# A nanobody against a Rhodococcus winged helix-turn-helix protein

The binder covered a patch made of short strands, neighbouring loops and the edge of a helix on its target, a winged helix-turn-helix domain-containing protein from Rhodococcus. The binder was a 112-residue nanobody, numbered here sequentially rather than by an antibody scheme. All structures were modelled, and every statement about binding was a prediction from those models, not a measurement.

Target sequence: MSGLQASGQRTPLWEAYLMADPNKTPNLPSHHHMAWPTLVVMKRLDRPVTNKEANQLVAAELGLSPDQVALRRGNTSRTVLDYRLAWSRTLLRGIGAIENVGPALWVITERGRLVTEEDVAAVSATMLREFVERQAHRRQG

Starting nanobody: EVQLVESGGGLVQAGGSLRLSCVASGITGPLRNMAWYRQPPGNERDWVATIKRRNIYYADSVKGRFTVSRDNAKNTLYLQMNSLEPEDTATYYCWDNRNQIWGQGTLVTVSS

Each mutant was built on, and compared with, the best design up to that point, called the parent.

## CDR1 and CDR2

With asparagine 33 changed to arginine, the binder was predicted to bind worse. Asn33, in CDR1, had only grazed target Val101, and the mutant could not be placed reliably on the target. So slight a contact did not explain the loss, though a long, charged side chain may have fitted poorly beside valine.

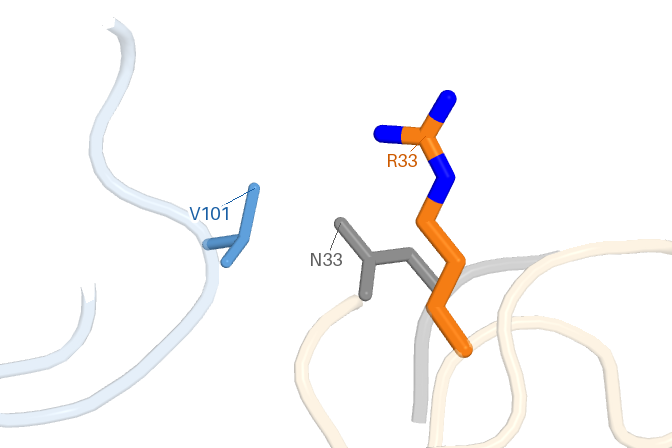
Asparagine 33 to arginine near target Val101, with the old side chain gray, the new one orange and target residues blue. Each close-up shows one of several predicted models, with close polar atoms joined by dashes; the discussion ignores those that don't recur across predictions.

The lysine 52 to alanine mutant's predicted affinity decreased. In CDR2, Lys52 had formed a salt bridge with target Glu99 and lain against Val101. Alanine has neither the charge nor the reach, and no dependable complex emerged. This edit could not show which loss mattered.

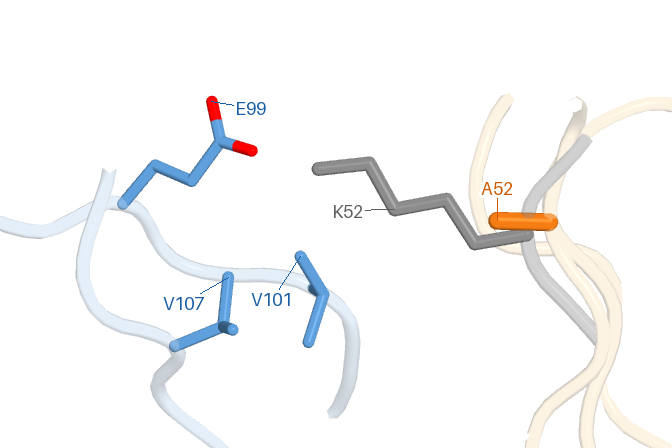
Lysine 52 to alanine, with target Glu99, Val101 and Val107.

Computed affinity after changing tyrosine 57 to valine turned out lower. The CDR2 tyrosine had rested on target Pro48, whereas the mutant's binding position was uncertain. Aromatic rings pair well with proline, and short, branched valine probably could not supply the same surface.

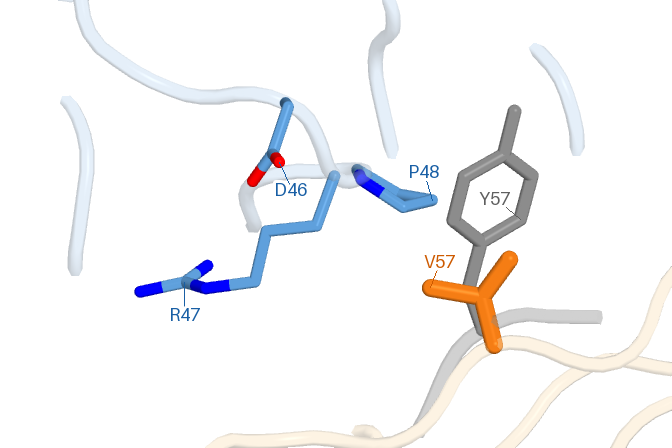
Tyrosine 57 to valine, with target Asp46, Arg47 and Pro48.

## CDR3 and nearby loop positions

When tryptophan 95 was changed to glutamate, the binder was expected to bind worse. Trp95, in CDR3, had covered target Gly102 and Pro103, and the mutant found no convincing fit. Neither target residue offers a charge to pair with glutamate, so the edit likely gave up nonpolar contact for nothing in return.

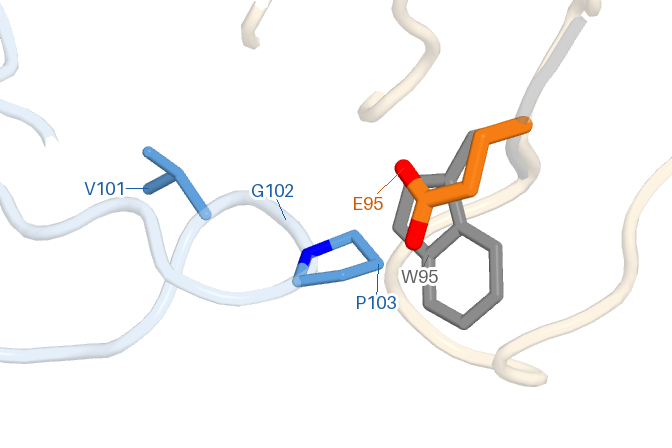
Tryptophan 95 to glutamate, overlaid on the parent's pose, with target Val101, Gly102 and Pro103.

The next mutant combined asparagine 33 to aspartate, arginine 54 to glutamate and asparagine 97 to glutamine, and its predicted affinity increased. Asp33 lost the faint touch on target Val101, and position 54 in CDR2 had no lasting target contact before or after. In CDR3, Asn97 had leaned on Val101, while Gln97 hydrogen-bonded to the backbone of target Asn100 and Gly102.

Glutamine's extra methylene plausibly brought its amide within reach of that backbone. However, the other edits also made the binder more negative, and none was tested alone, so the gain belonged to the set. All three were carried into the new parent, where Trp95 lay against Pro103 alone.

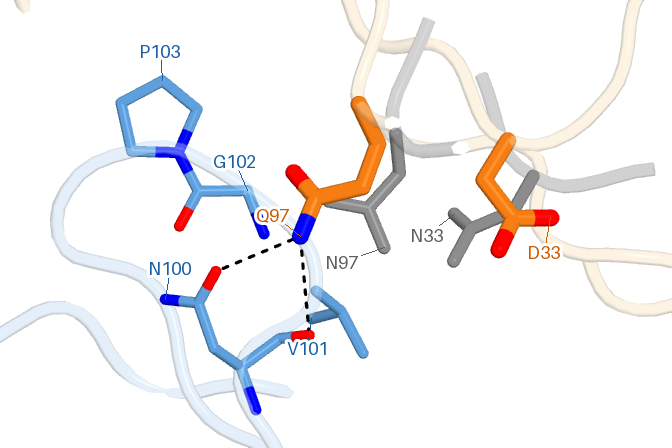
Asparagine 97 to glutamine and asparagine 33 to aspartate, with target Asn100, Val101, Gly102 and Pro103.

## The surfaces around target Pro48 and Pro103

Modelled affinity following tyrosine 57 to arginine came out lower. The parent's ring had sat on target Pro48, and the mutant had no well-defined placement. Arginine had length but no aromatic ring, and its positive charge may have been unwelcome near target Arg47.

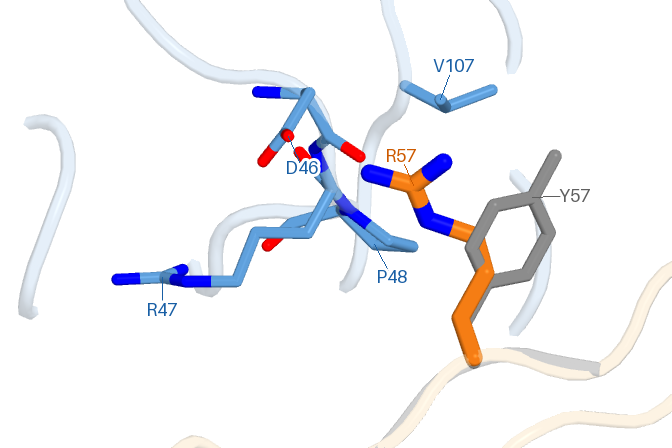
Tyrosine 57 to arginine, overlaid on the parent's pose, with target Asp46, Arg47, Pro48 and Val107.

With tryptophan 95 changed to phenylalanine, the binder was predicted to bind far worse. The parent's contact with target Pro103 gave way to an unreliable complex. Aromatic character alone was therefore insufficient, which suggested a need for tryptophan's larger double ring.

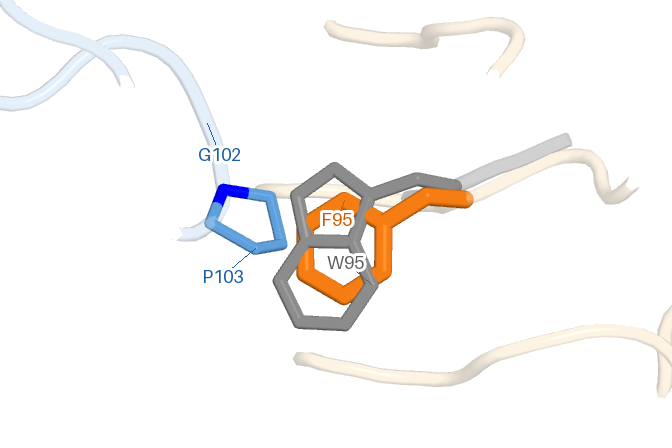
Tryptophan 95 to phenylalanine, with target Gly102 and Pro103.

The tyrosine 57 to lysine mutant's expected affinity fell. Once more the ring on target Pro48 was removed, and the binder's position became uncertain. Like arginine, lysine offered a flexible, positive chain where a flat face seemed to be needed.

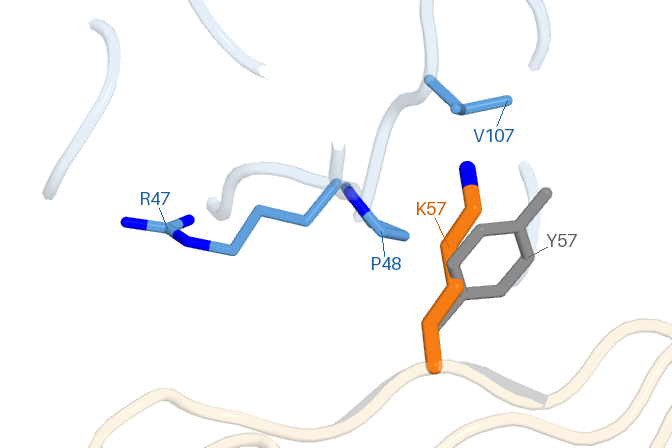
Tyrosine 57 to lysine, overlaid on the parent's pose, with target Arg47, Pro48 and Val107.

Predicted affinity after changing glutamine 97 to tyrosine turned out far lower. Gln97 had bonded to the backbone of target Asn100 and Gly102, and the mutant yielded no trustworthy arrangement. An amide can donate and accept hydrogen bonds from a slender side chain, a geometry that a bulky phenol probably could not match.

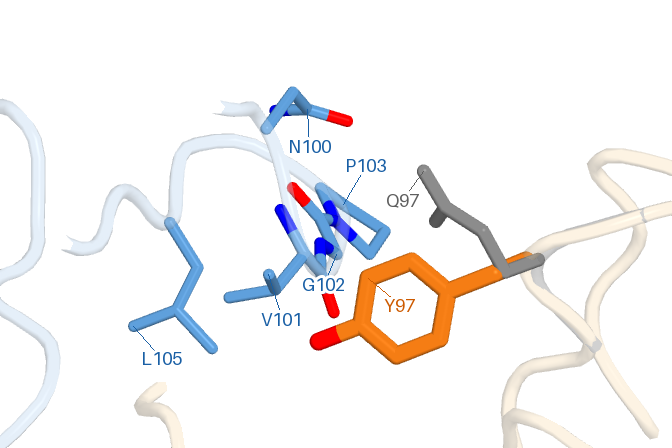
Glutamine 97 to tyrosine, overlaid on the parent's pose, with target Asn100, Val101, Gly102, Pro103 and Leu105.

When tyrosine 58 was changed to tryptophan, the binder was computed to bind far worse. Tyr58, in CDR2, had merely brushed target Arg47, yet the mutant could not be positioned with confidence. The contacts did not account for so large a drop, though the bigger ring may have disturbed the nanobody itself.

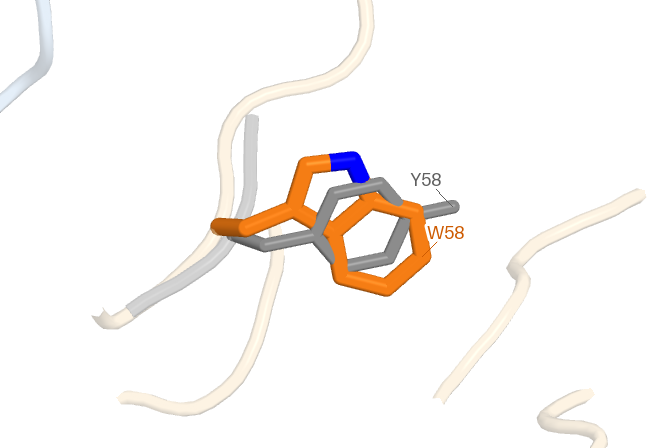
Tyrosine 58 to tryptophan, overlaid on the parent's pose, with no target residue near enough to draw.

## Binder position 95 and the target's proline

The tryptophan 95 to histidine mutant's predicted affinity dropped sharply. Trp95 had lain on target Pro103, while the histidine version had no credible binding mode. Histidine retained a ring nitrogen but was smaller and more polar, again pointing to the importance of a broad surface.

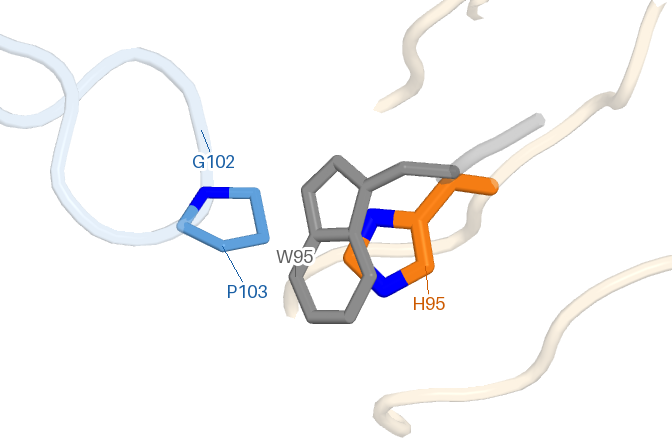
Tryptophan 95 to histidine, with target Gly102 and Pro103.

Computed affinity following tryptophan 95 to serine was much lower. No reliable complex formed, and a small hydroxyl side chain presumably left bare the face of target Pro103 that tryptophan had covered.

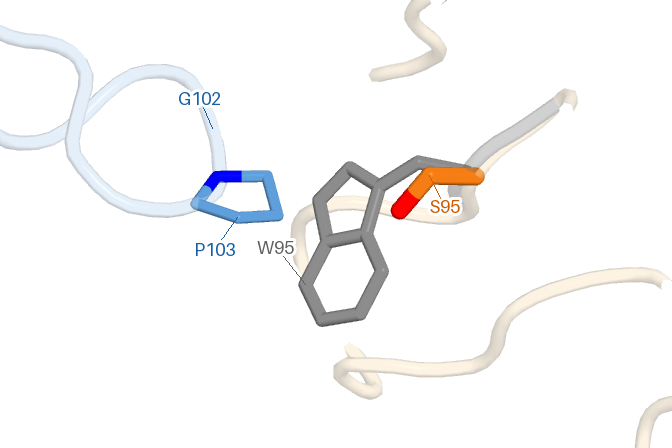
Tryptophan 95 to serine, overlaid on the parent's pose, with target Gly102 and Pro103.

With tryptophan 95 changed to glycine, the binder was expected to bind far worse. No side chain remained to meet target Pro103, and the placement was unresolved. Glycine may also have loosened the base of CDR3.

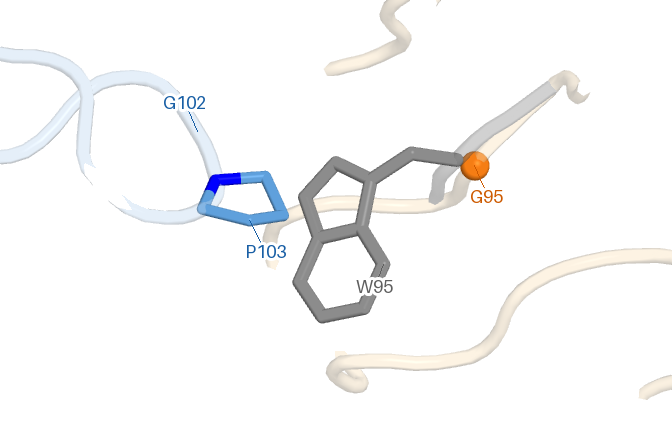
Tryptophan 95 to glycine, overlaid on the parent's pose, with target Gly102 and Pro103.

## CDR2 and CDR3 side chains facing the loops and strand

The tyrosine 57 to phenylalanine mutant's predicted affinity increased. Tyr57 had rested only on target Pro48, while Phe57 lay against Asp46, Arg47 and Pro48. Dropping the hydroxyl may have let the ring settle closer along this loop. Together with the valine, arginine and lysine results, this suggested that the ring was the useful part. The edit was carried forward.

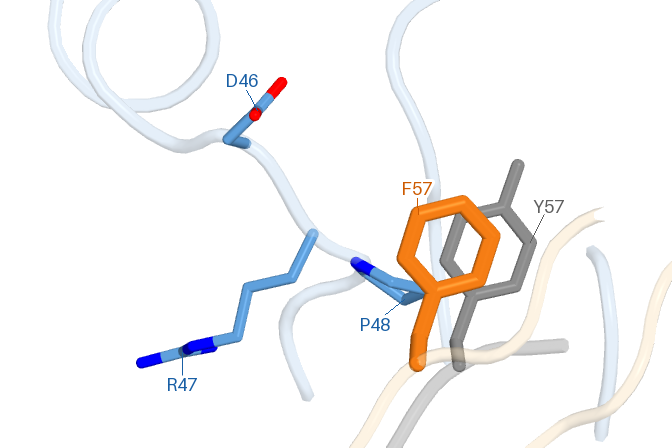
Tyrosine 57 to phenylalanine, with target Asp46, Arg47 and Pro48.

Modelled affinity after changing tryptophan 95 to alanine turned out far lower. Tryptophan had still covered target Pro103 in this parent, and the mutant had no dependable fit. A methyl group, though nonpolar, was apparently much too small to replace it.

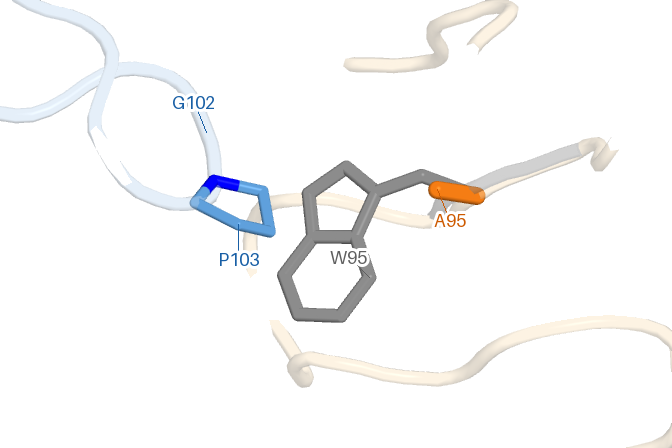
Tryptophan 95 to alanine, overlaid on the parent's pose, with target Gly102 and Pro103.

When lysine 52 was changed to leucine, the binder was predicted to bind better. Leu52 kept the contact with target Val101 but gave up the salt bridge to Glu99, and binder Trp47 lost a contact with target Arg47. Since alanine had fared worse here, nonpolar bulk against Val101 probably mattered more than charge. Exposed salt bridges often contribute little, because water competes for both partners. This edit was kept.

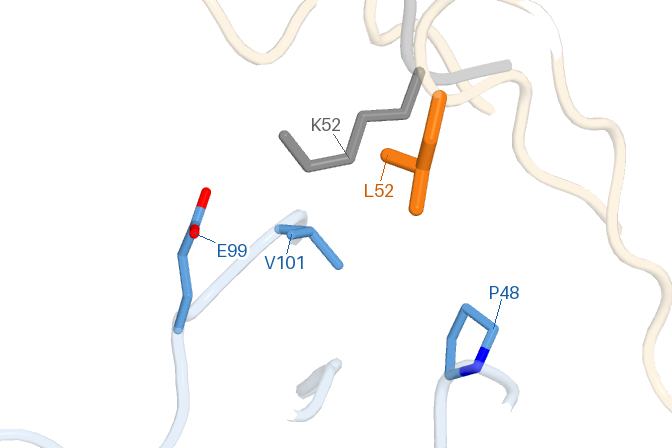
Lysine 52 to leucine, with target Pro48, Glu99 and Val101.

## What the target wanted

The best design carried Asp33, Leu52, Glu54, Phe57 and Gln97. It was predicted to bind far better than the starting nanobody, with moderate confidence in the modelled interface.

Final nanobody: EVQLVESGGGLVQAGGSLRLSCVASGITGPLRDMAWYRQPPGNERDWVATILRENIFYADSVKGRFTVSRDNAKNTLYLQMNSLEPEDTATYYCWDQRNQIWGQGTLVTVSS

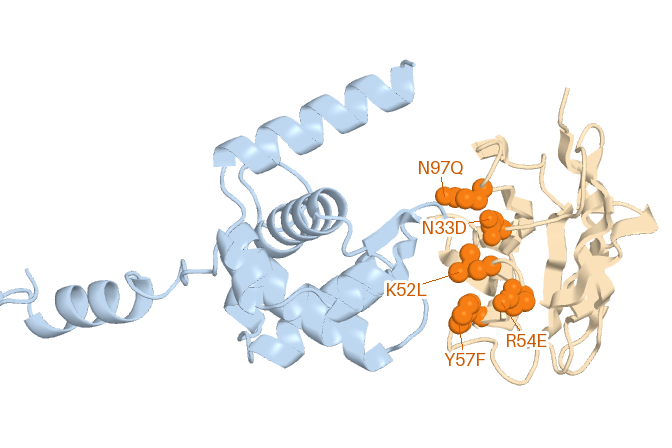
The final complex, with the target pale blue, the binder pale orange and side chains that differ from the start as orange spheres.

The predictions favored aromatic cover for the target's two interface prolines. Pro103 called for tryptophan at binder position 95, where every replacement tried did worse. Pro48 and the adjacent Arg47 were best served by phenylalanine at 57. Along the strand, the models preferred leucine at 52 against Val101, and glutamine at 97, which touched Val101 and bonded to the backbone of Asn100 and Gly102. Asp33 and Glu54 accompanied that glutamine, but their own value remained unknown.

Unedited framework residues completed the modelled interface. Binder Tyr37 and Trp102 also lay on target Pro103, with Tyr37 bonding to its backbone, and binder Trp47 met target Thr50 and Leu105. Binder Asp60 formed a salt bridge with target Arg47 while sitting near the like-charged Glu53.

The predictions argued against smaller side chains at binder position 95, valine or positive residues at 57, alanine at 52, and bulkier choices such as arginine at 33, tryptophan at 58 and tyrosine at 97. Overall, they favored close nonpolar fit and backbone hydrogen bonds, and did not require a salt bridge to target Glu99.